# Reading a nanobody interface with the RNase P protein

The target is the protein component of ribonuclease P from Candidatus Saccharibacteria, part of the enzyme that trims the 5′ ends of precursor tRNAs. The site considered here spans helices and loops, with a hydrophobic patch bordered by polar and charged side chains.

Target sequence: MLERRFRFHGQGGLRWLYRKGRSVSNQHMSLKYSRNASRVHSRFTVVVTKKVYKAAAKRNRIRRRVYEIVRRHWQQIEAPYDIALTVRDPLALVMPPEELSQAVLGLLASARLLKNQQVEGGLK

Starting binder, a 113-residue nanobody: QVQLQESGGGLVQAGGSLRLSCAASGNIFRIYAMGWYRQAPGKEREFVAAISSRGKTEYADSVKGRFTISRDNAKNTVYLQMNSLKPEDTAVYYCASGFGNYWGQGTQVTVSS

Co-folded model of the target and the binder:
């Protein structure tokens, strides 16, 4: 689980991020992010709405799974950024751990938020 | 490159059944979750059902109990068995991979009252 000090606190910062932040997305997830030069560490939050998952237990499970991926790769994530990842698709409930990790890290790479990004194998 | 091809759509009376198929080319089918989505005229595309590479499933509330998703990894094919069809199920049905932006071209399902 990602340490509490690296997660968002309060709703004001999240509202500002959604209004002013940059965005990348795929079919299942989106990422909002903005550099926050007033901080030393990045902050990360996972958003899952009732519209996607009505059961609170399912929403909490997906949050925990994503936060664990972020925790494992924390040293590779650029700082200082405010980052919000929104899960928009119930498909995320059935993804095996490896697939969910690739989806999350792929969005972070698209946003250029991974420090030592590796090129995917092979050129097209 | 991955290609997805839906088939099995058609016209059916309310209460009837259809089975949709989605054939996938390439090696990513066995690794990734697969999903069915639908889009009715004038509406946004909506989630219908998903199945993981390991067989775990999830359904939209509107189809739960009536639709069944399954997969045959040897044939690189995912199926959607649609029973007790309603006029509200009328839409173009799309197959999609959990990885990347691979969509099929869609198959039309029309349920008459």
């Amino acid at each position: 689980m990602l340490e509490r000090r690296f997660r968002f606190h309060g709703q004001g910062g999240l509202r500002w991020l959604y209004r002013k932040g940059r965005s990348v997305s795929n079919q299942h997830m989106s990422l909002k992010y903005s550099r926050n030069a007033s901080r030393v560490h990045s902050r990360f939050t996972v958003v899952v709405t009732k519209k996607v998952y009505k059961a609170a237990a399912k929403r909490n499970r997906i949050r925990r799974r994503v936060y664990e991926i972020v925790r494992r790769h924390w040293q590779q994530i650029e700082a200082p950024y405010d980052i919000a990842l929104t899960v928009r698709d119930p498909l995320a409930l059935v993804m095996p751990p490896e697939e969910l990790s690739q989806a999350v890290l792929g969005l972070l790479a698209s946003a250029r938020l991974l420090k030592n990004q590796q090129v995917e194998g092979g050129l097209k | 490159q991955v290609q997805l091809q839906e088939s099995g759509g058609g016209l059916v009376q309310a209460g009837g059944s259809l089975r949709l198929s989605c054939a996938a080319s390439g090696n990513i089918f066995r690794i990734y979750a697969m999903g069915w989505y639908r889009q009715a005229p004038g509406k946004e595309r909506e989630f219908v059902a998903a199945i993981s590479s390991r067989g775990k499933t999830e359904y939209a509330d509107s189809v739960k109990g009536r639709f069944t998703i399954s997969r045959d990894n040897a044939k690189n094919t995912v199926y959607l068995q649609m029973n007790s069809l309603k006029p509200e199920d009328t839409a173009v049905y799309y197959c999609a991979s959990g990885f990347g932006n691979y969509w099929g071209q869609g198959t039309q399902v029309t349920v008459s009252s």

Numbering runs sequentially along each chain and follows no antibody scheme. Nothing here is measured: the structures are computed, and each outcome comes from comparing predicted interfaces. Every mutant is made from the best design so far, called the parent, and judged against it.

At the start, binder A33, F47, A50 and S52 rest on the hydrophobic patch at target P90, L91 and V94. Around them, binder Y37 and W103 hydrogen-bond to target D89 and Q27, while binder E58 and D61 form salt bridges with target K58 and K54.

## CDR1 and CDR2 along the hydrophobic patch

We begin with I51W and S52T in CDR2. Binder I51 only grazes target V94, whereas S52 sits against it. The pair is predicted to strongly disfavor binding, and the mutant cannot be placed reliably on the target. Added bulk may distort the loop, but this mutant cannot tell us which substitution matters. The starting design remains the parent.

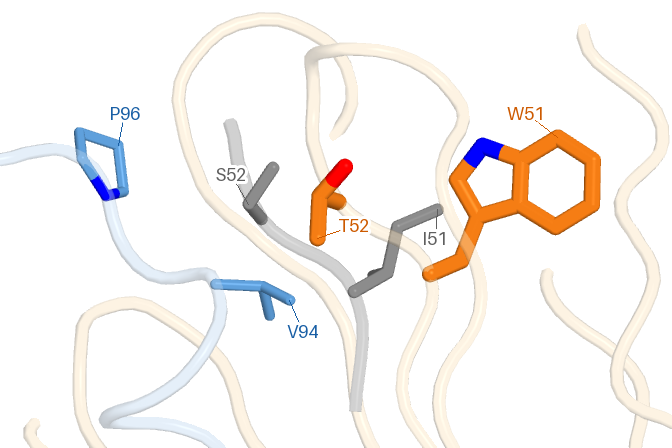
I51W and S52T beside target V94 and P96, with old side chains gray, new ones orange and target residues blue. Dashes in these pictures mark polar contacts in a single prediction; only those that persist from model to model count as bonds in the text.

Next come Y32V and A33W in CDR1. Binder Y32 lies against target E99 and hydrogen-bonds to Q102; binder A33 contacts target L91 and bonds to E99 through its backbone. These substitutions leave a much weaker predicted binder with no dependable pose, and are dropped. Valine lacks tyrosine's reach and hydroxyl, and tryptophan may not fit where a methyl group sat, so either could be responsible.

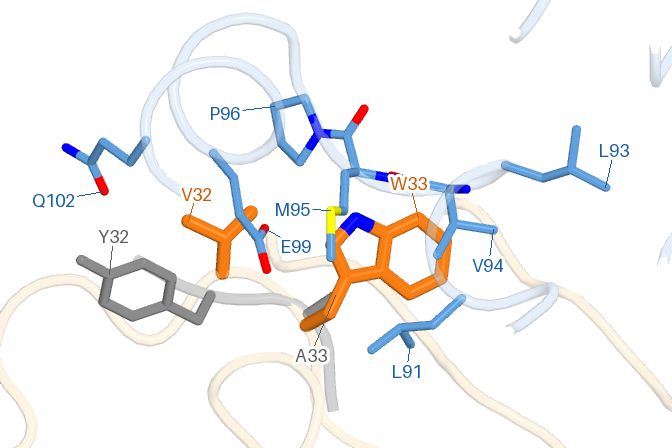
Y32V and A33W laid onto the parent's pose, among target L91, L93, V94, M95, P96, E99 and Q102.

I28T changes a CDR1 residue with no stable target contact, and its companion S53R changes a CDR2 residue that brushes target P96. In silico, the pair should lower affinity sharply. No convincing complex emerges, so contacts cannot explain the loss, although a long, charged arginine may be awkward beside the proline. The parent stands.

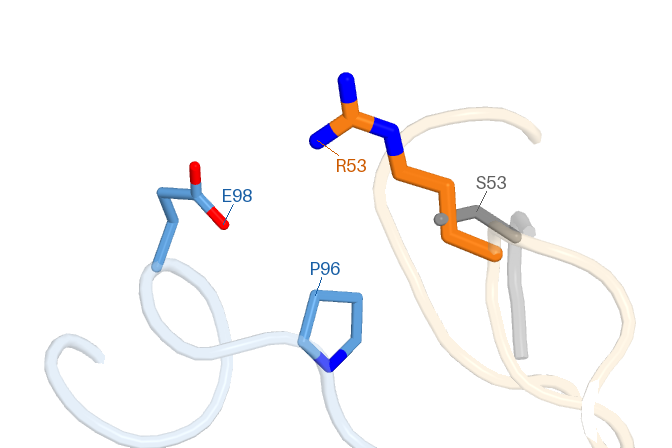
S53R laid onto the parent's pose, near target P96 and E98.

## CDR3 at the polar rim

G100S and N101G alter neighbors in CDR3. Binder G100 makes marginal contact with target Q27, and binder N101 with target N26 and Q27. The computed verdict is improved binding, and this mutant becomes the parent. The new S100 rests against target N26, while G101 still skims target Q27. Shifting the flexible glycine along by one position may help the loop present a small polar group to these amides, though the two contributions cannot be separated.

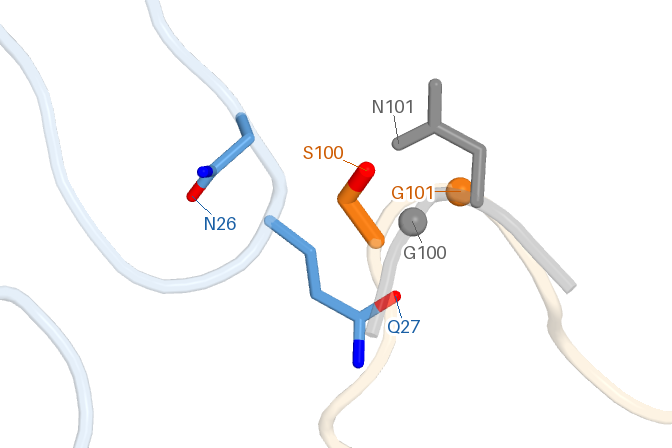
G100S and N101G beside target N26 and Q27.

## CDR2 and its neighboring strands

S52T is now made alone, adding a methyl group to the serine that sits against target V94. The change greatly decreases predicted affinity, leaves no trustworthy pose and is discarded. Threonine branches right next to the backbone, which may crowd this spot or strain the loop. It could therefore account for the earlier I51W and S52T result, though that does not clear I51W.

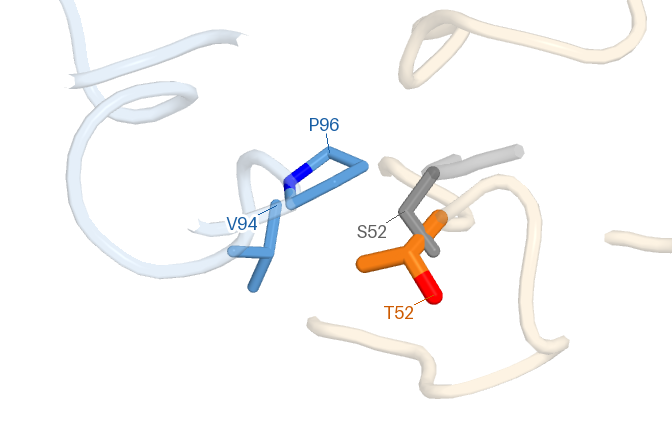
S52T beside target V94 and P96.

S52E replaces the same serine, still against target V94, with a longer, acidic side chain. In the model it disfavors binding, though less than threonine does, and serine stays. E52 reaches target V94 and P96, and binder S97 gains a backbone hydrogen bond to target Q27, but binder R54 loses its salt bridge to target E98. A carboxylate against nonpolar residues is probably costly. Since the larger glutamate does less harm than threonine, shape near the backbone seems to count for more than size.

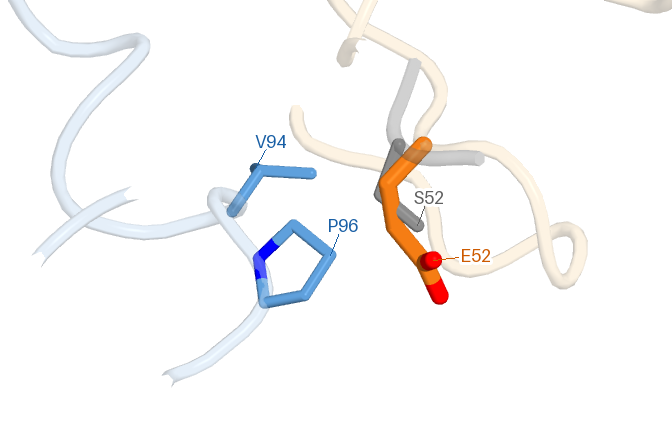
S52E with target V94 and P96.

S53G removes the side chain that brushes target P96, while Y59W enlarges a CDR2 residue with no lasting target contact. The result is a weaker predicted binder, which is set aside. Neither new residue engages the target, and binder K64 no longer lies near the like-charged target K58. These contacts do not explain the decline; glycine may simply loosen the loop.

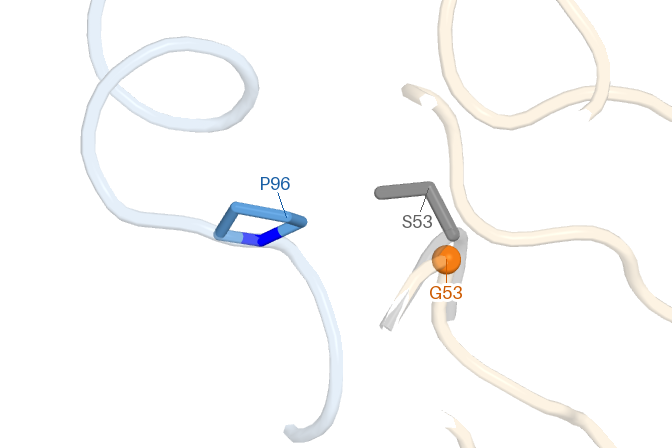
S53G near target P96.

The next mutant combines E58L in CDR2 with F99V in CDR3. Binder E58 pairs with target K58 and lies on L93 and V94, while binder F99 has no consistent partner. In silico, the substitutions should raise affinity, and both are carried forward. L58 nestles among target Y53, K58, P90, L93 and V94. V99 stays clear of the target, and binder K64 is no longer close to target K58. Nonpolar packing plausibly outweighs the lost salt bridge, since charged groups pay to shed water, but F99V may also contribute.

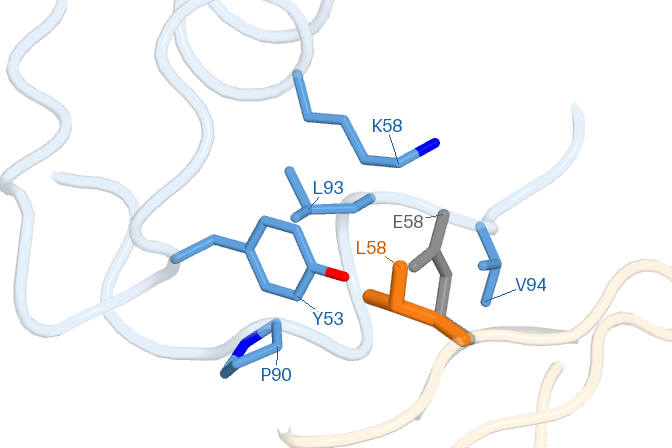
E58L among target Y53, K58, P90, L93 and V94.

G35L in CDR1 and T57I in CDR2 add hydrophobic bulk where the binder only just reaches target L91 and V94, respectively. The predicted verdict is greatly reduced binding, with no reliable pose, and neither is kept. Leucine may overfill the space that glycine leaves open, although an effect of T57I cannot be excluded.

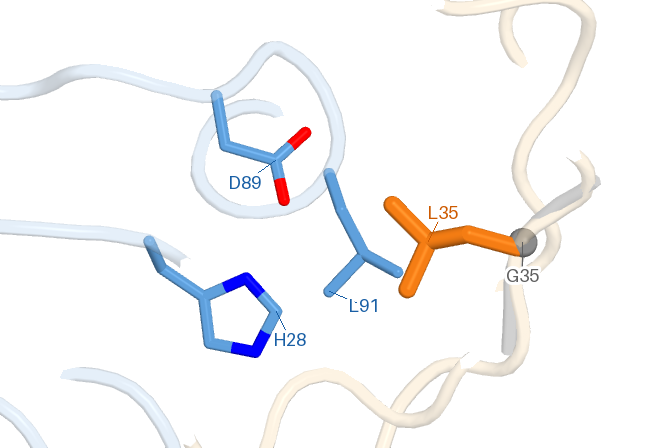
G35L laid onto the parent's pose, near target H28, D89 and L91.

L58Y and Y102W both enlarge side chains. Binder L58 occupies the surface formed by target Y53, K58, P90, L93 and V94, and binder Y102, in CDR3, grazes target Q27. Together the changes steeply decrease modelled affinity and leave the pose undefined, so the parent is unchanged. A rigid ring may not fit where leucine does, but the tryptophan could also be at fault.

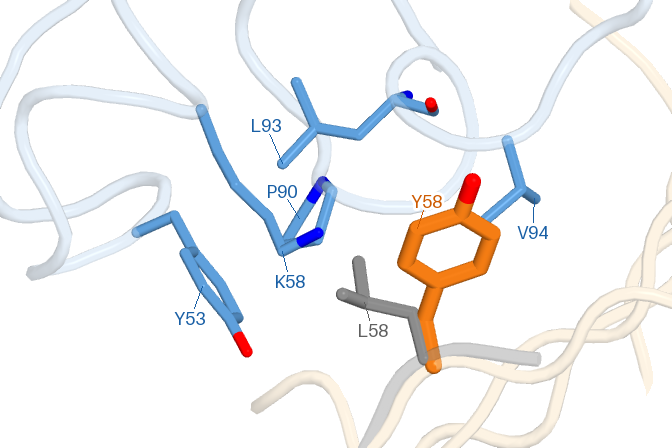
L58Y laid onto the parent's pose, among target Y53, K58, P90, L93 and V94.

## Around target H28, L91 and E99

G98K puts a long, positive side chain on a CDR3 glycine whose backbone hydrogen-bonds to target H28. It is expected to strongly disfavor binding, and glycine is retained. No credible complex forms, even though the acidic target D89 and E99 are nearby. The backbone probably approaches too closely to leave room for lysine.

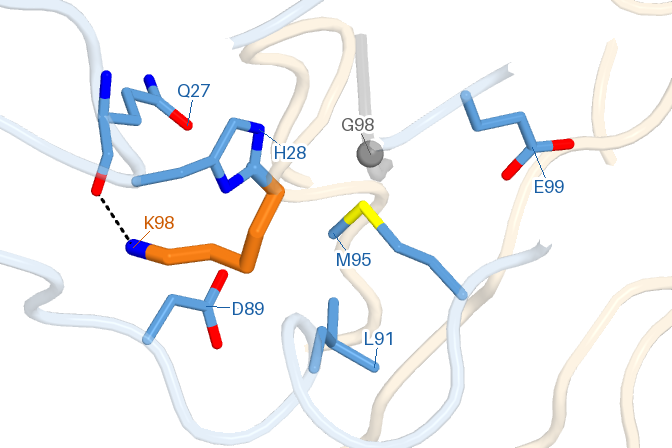
G98K among target Q27, H28, D89, L91, M95 and E99.

Y32E and Y102F replace two binder tyrosines, the first lying against target E99 and the second skimming target Q27. They leave a weaker binder by prediction and are not adopted. E32 hardly reaches target E99, and F102 loses touch with the target. Elsewhere, binder Y37 meets target H28, and binder S53 and V99 engage target E99, but binder G98 loses its bond to target H28. Trading an aromatic ring for an acid beside another acid is a likely cost, and the added contacts evidently do not compensate.

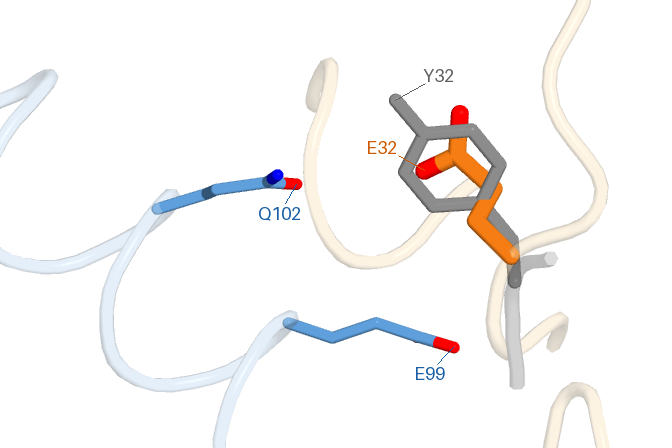
Y32E near target E99 and Q102.

A50M lengthens the CDR2 alanine that rests on target L91. In silico, it should lower affinity drastically, and the binder finds no settled position. Methionine suits a leucine partner chemically, so the likelier problem is lack of space. Alanine stays.

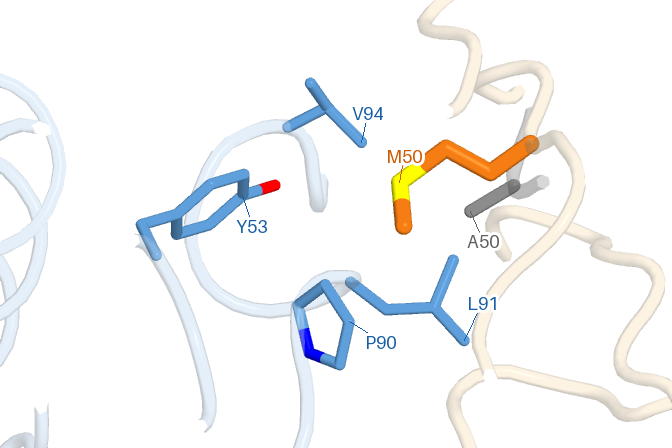
A50M among target Y53, P90, L91 and V94.

I51Y is paired with L58E, which restores the original glutamate. Binder I51 grazes target V94, while L58 contacts target Y53, K58, P90, L93 and V94. The computed verdict is severely reduced binding without a dependable pose, so the parent stands. Earlier designs dock with E58, which casts suspicion on the tyrosine or on the combination.

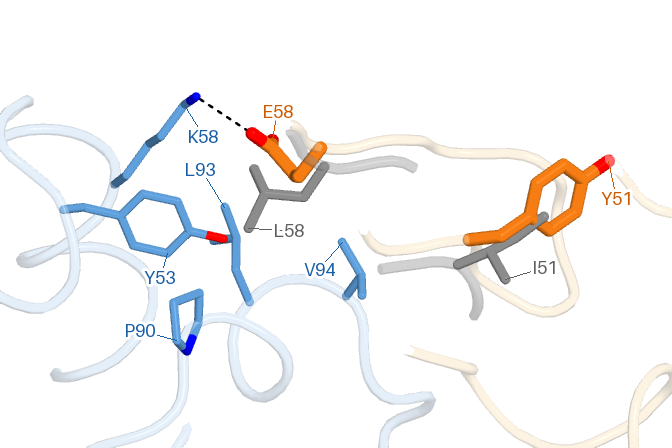
I51Y and L58E with target Y53, K58, P90, L93 and V94.

G98W returns to the glycine whose backbone bonds to target H28, this time with a large aromatic group. The change greatly decreases predicted affinity, yields no convincing complex and is dropped. Because tryptophan and lysine fare alike, charge is unlikely to be the common cause. Crowding, or loss of a backbone shape that glycine permits, fits both.

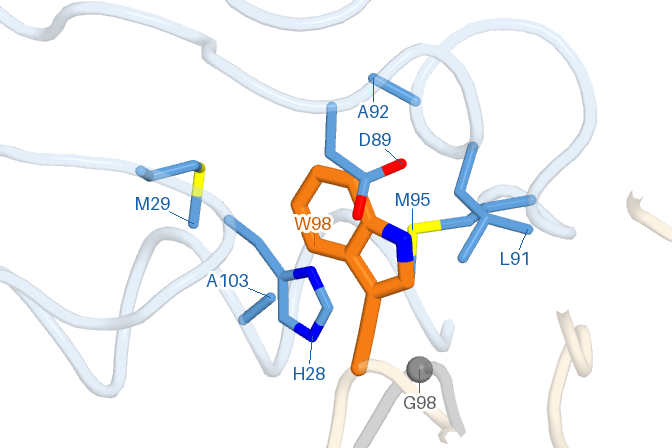
G98W among target H28, M29, D89, L91, A92, M95 and A103.

Y59H and G98I come together next. Binder Y59 lightly touches target Y53, and G98 still bonds to target H28. The pair is modelled as strongly disfavoring binding, again with no reliable placement, and is discarded. Histidine's part is unknown, but the result agrees with the other replacements of G98.

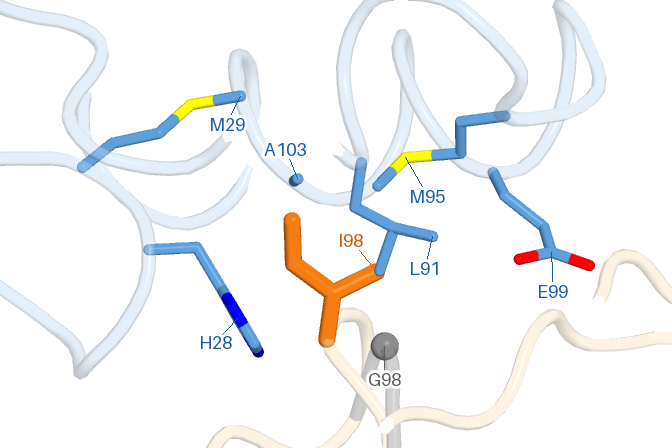
G98I among target H28, M29, L91, M95, E99 and A103.

## The edges of the site

S53N gives an amide to the CDR2 position that brushes target P96. It leaves a stronger predicted binder, which becomes the parent. N53 now sits against target P96, and other contacts shift: binder A33 meets target M95, binder V99 meets target Q102, and the backbone of binder G98 switches its hydrogen bond from target H28 to E99. Binder A50 leaves target L91, and binder K56 moves away from the like-charged target R61. Asparagine's modest extra reach may let the whole binder settle more favorably.

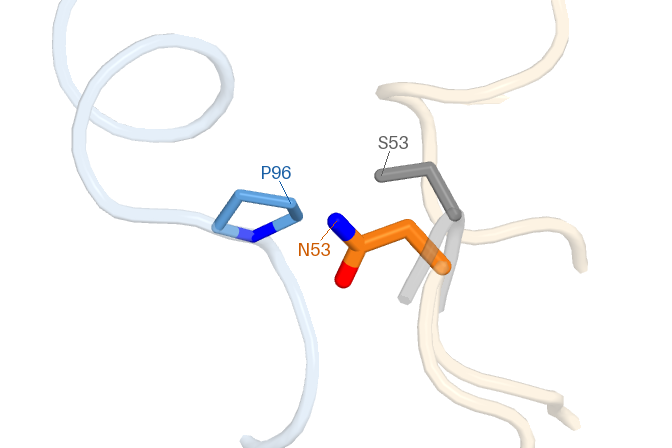
S53N beside target P96.

L58E and G101N each restore a starting residue. In this parent, binder L58 lies on target Y53, P90 and L93, and the backbone of binder G101 bonds to target Q27. In silico, the reversions should lower affinity, and neither is kept. E58 regains its salt bridge to target K58 but loses target P90. N101 preserves the backbone bond, yet binder S100 loses its own hydrogen bond to target Q27. Poorer nonpolar packing and a disturbed CDR3 may both contribute.

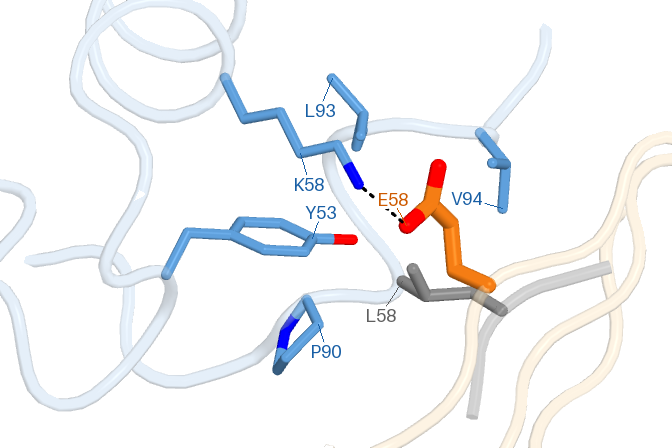
L58E among target Y53, K58, P90, L93 and V94.

## The interface as a whole

The best design carries S53N, E58L, F99V, G100S and N101G. It is predicted to bind far better than the starting nanobody, and its interface is modelled with confidence.

Final sequence: QVQLQESGGGLVQAGGSLRLSCAASGNIFRIYAMGWYRQAPGKEREFVAAISNRGKTLYADSVKGRFTISRDNAKNTVYLQMNSLKPEDTAVYYCASGVSGYWGQGTQVTVSS

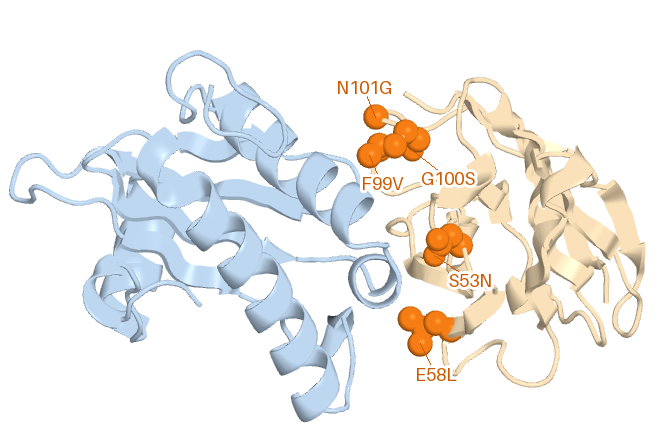
The whole final complex, with the target pale blue, the binder pale orange and side chains that differ from the start as orange spheres.

The predictions favor a binder that meets the target's hydrophobic patch with closely fitting side chains: small A33 and A50, unbranched S52 against target V94, asparagine at 53 against target P96, and leucine at 58 over target Y53, P90 and L93. Aromatic binder Y32 lies on target E99. Framework residues Y37, F47 and D61 keep their contacts with target D89, P90 and K54, although no mutant tests them.

In CDR3, the predictions favor glycine at 98 and a compact V99, S100 and G101, with the serine and the loop's backbone hydrogen-bonding to target Q27, H28 and E99. Support for those three residues and for L58 comes only from paired substitutions. The predictions argue against bulk at binder positions 50 and 98, threonine or glutamate at 52 and, less certainly, an acid at 32 or 58 or larger residues at 33, 35 and 51.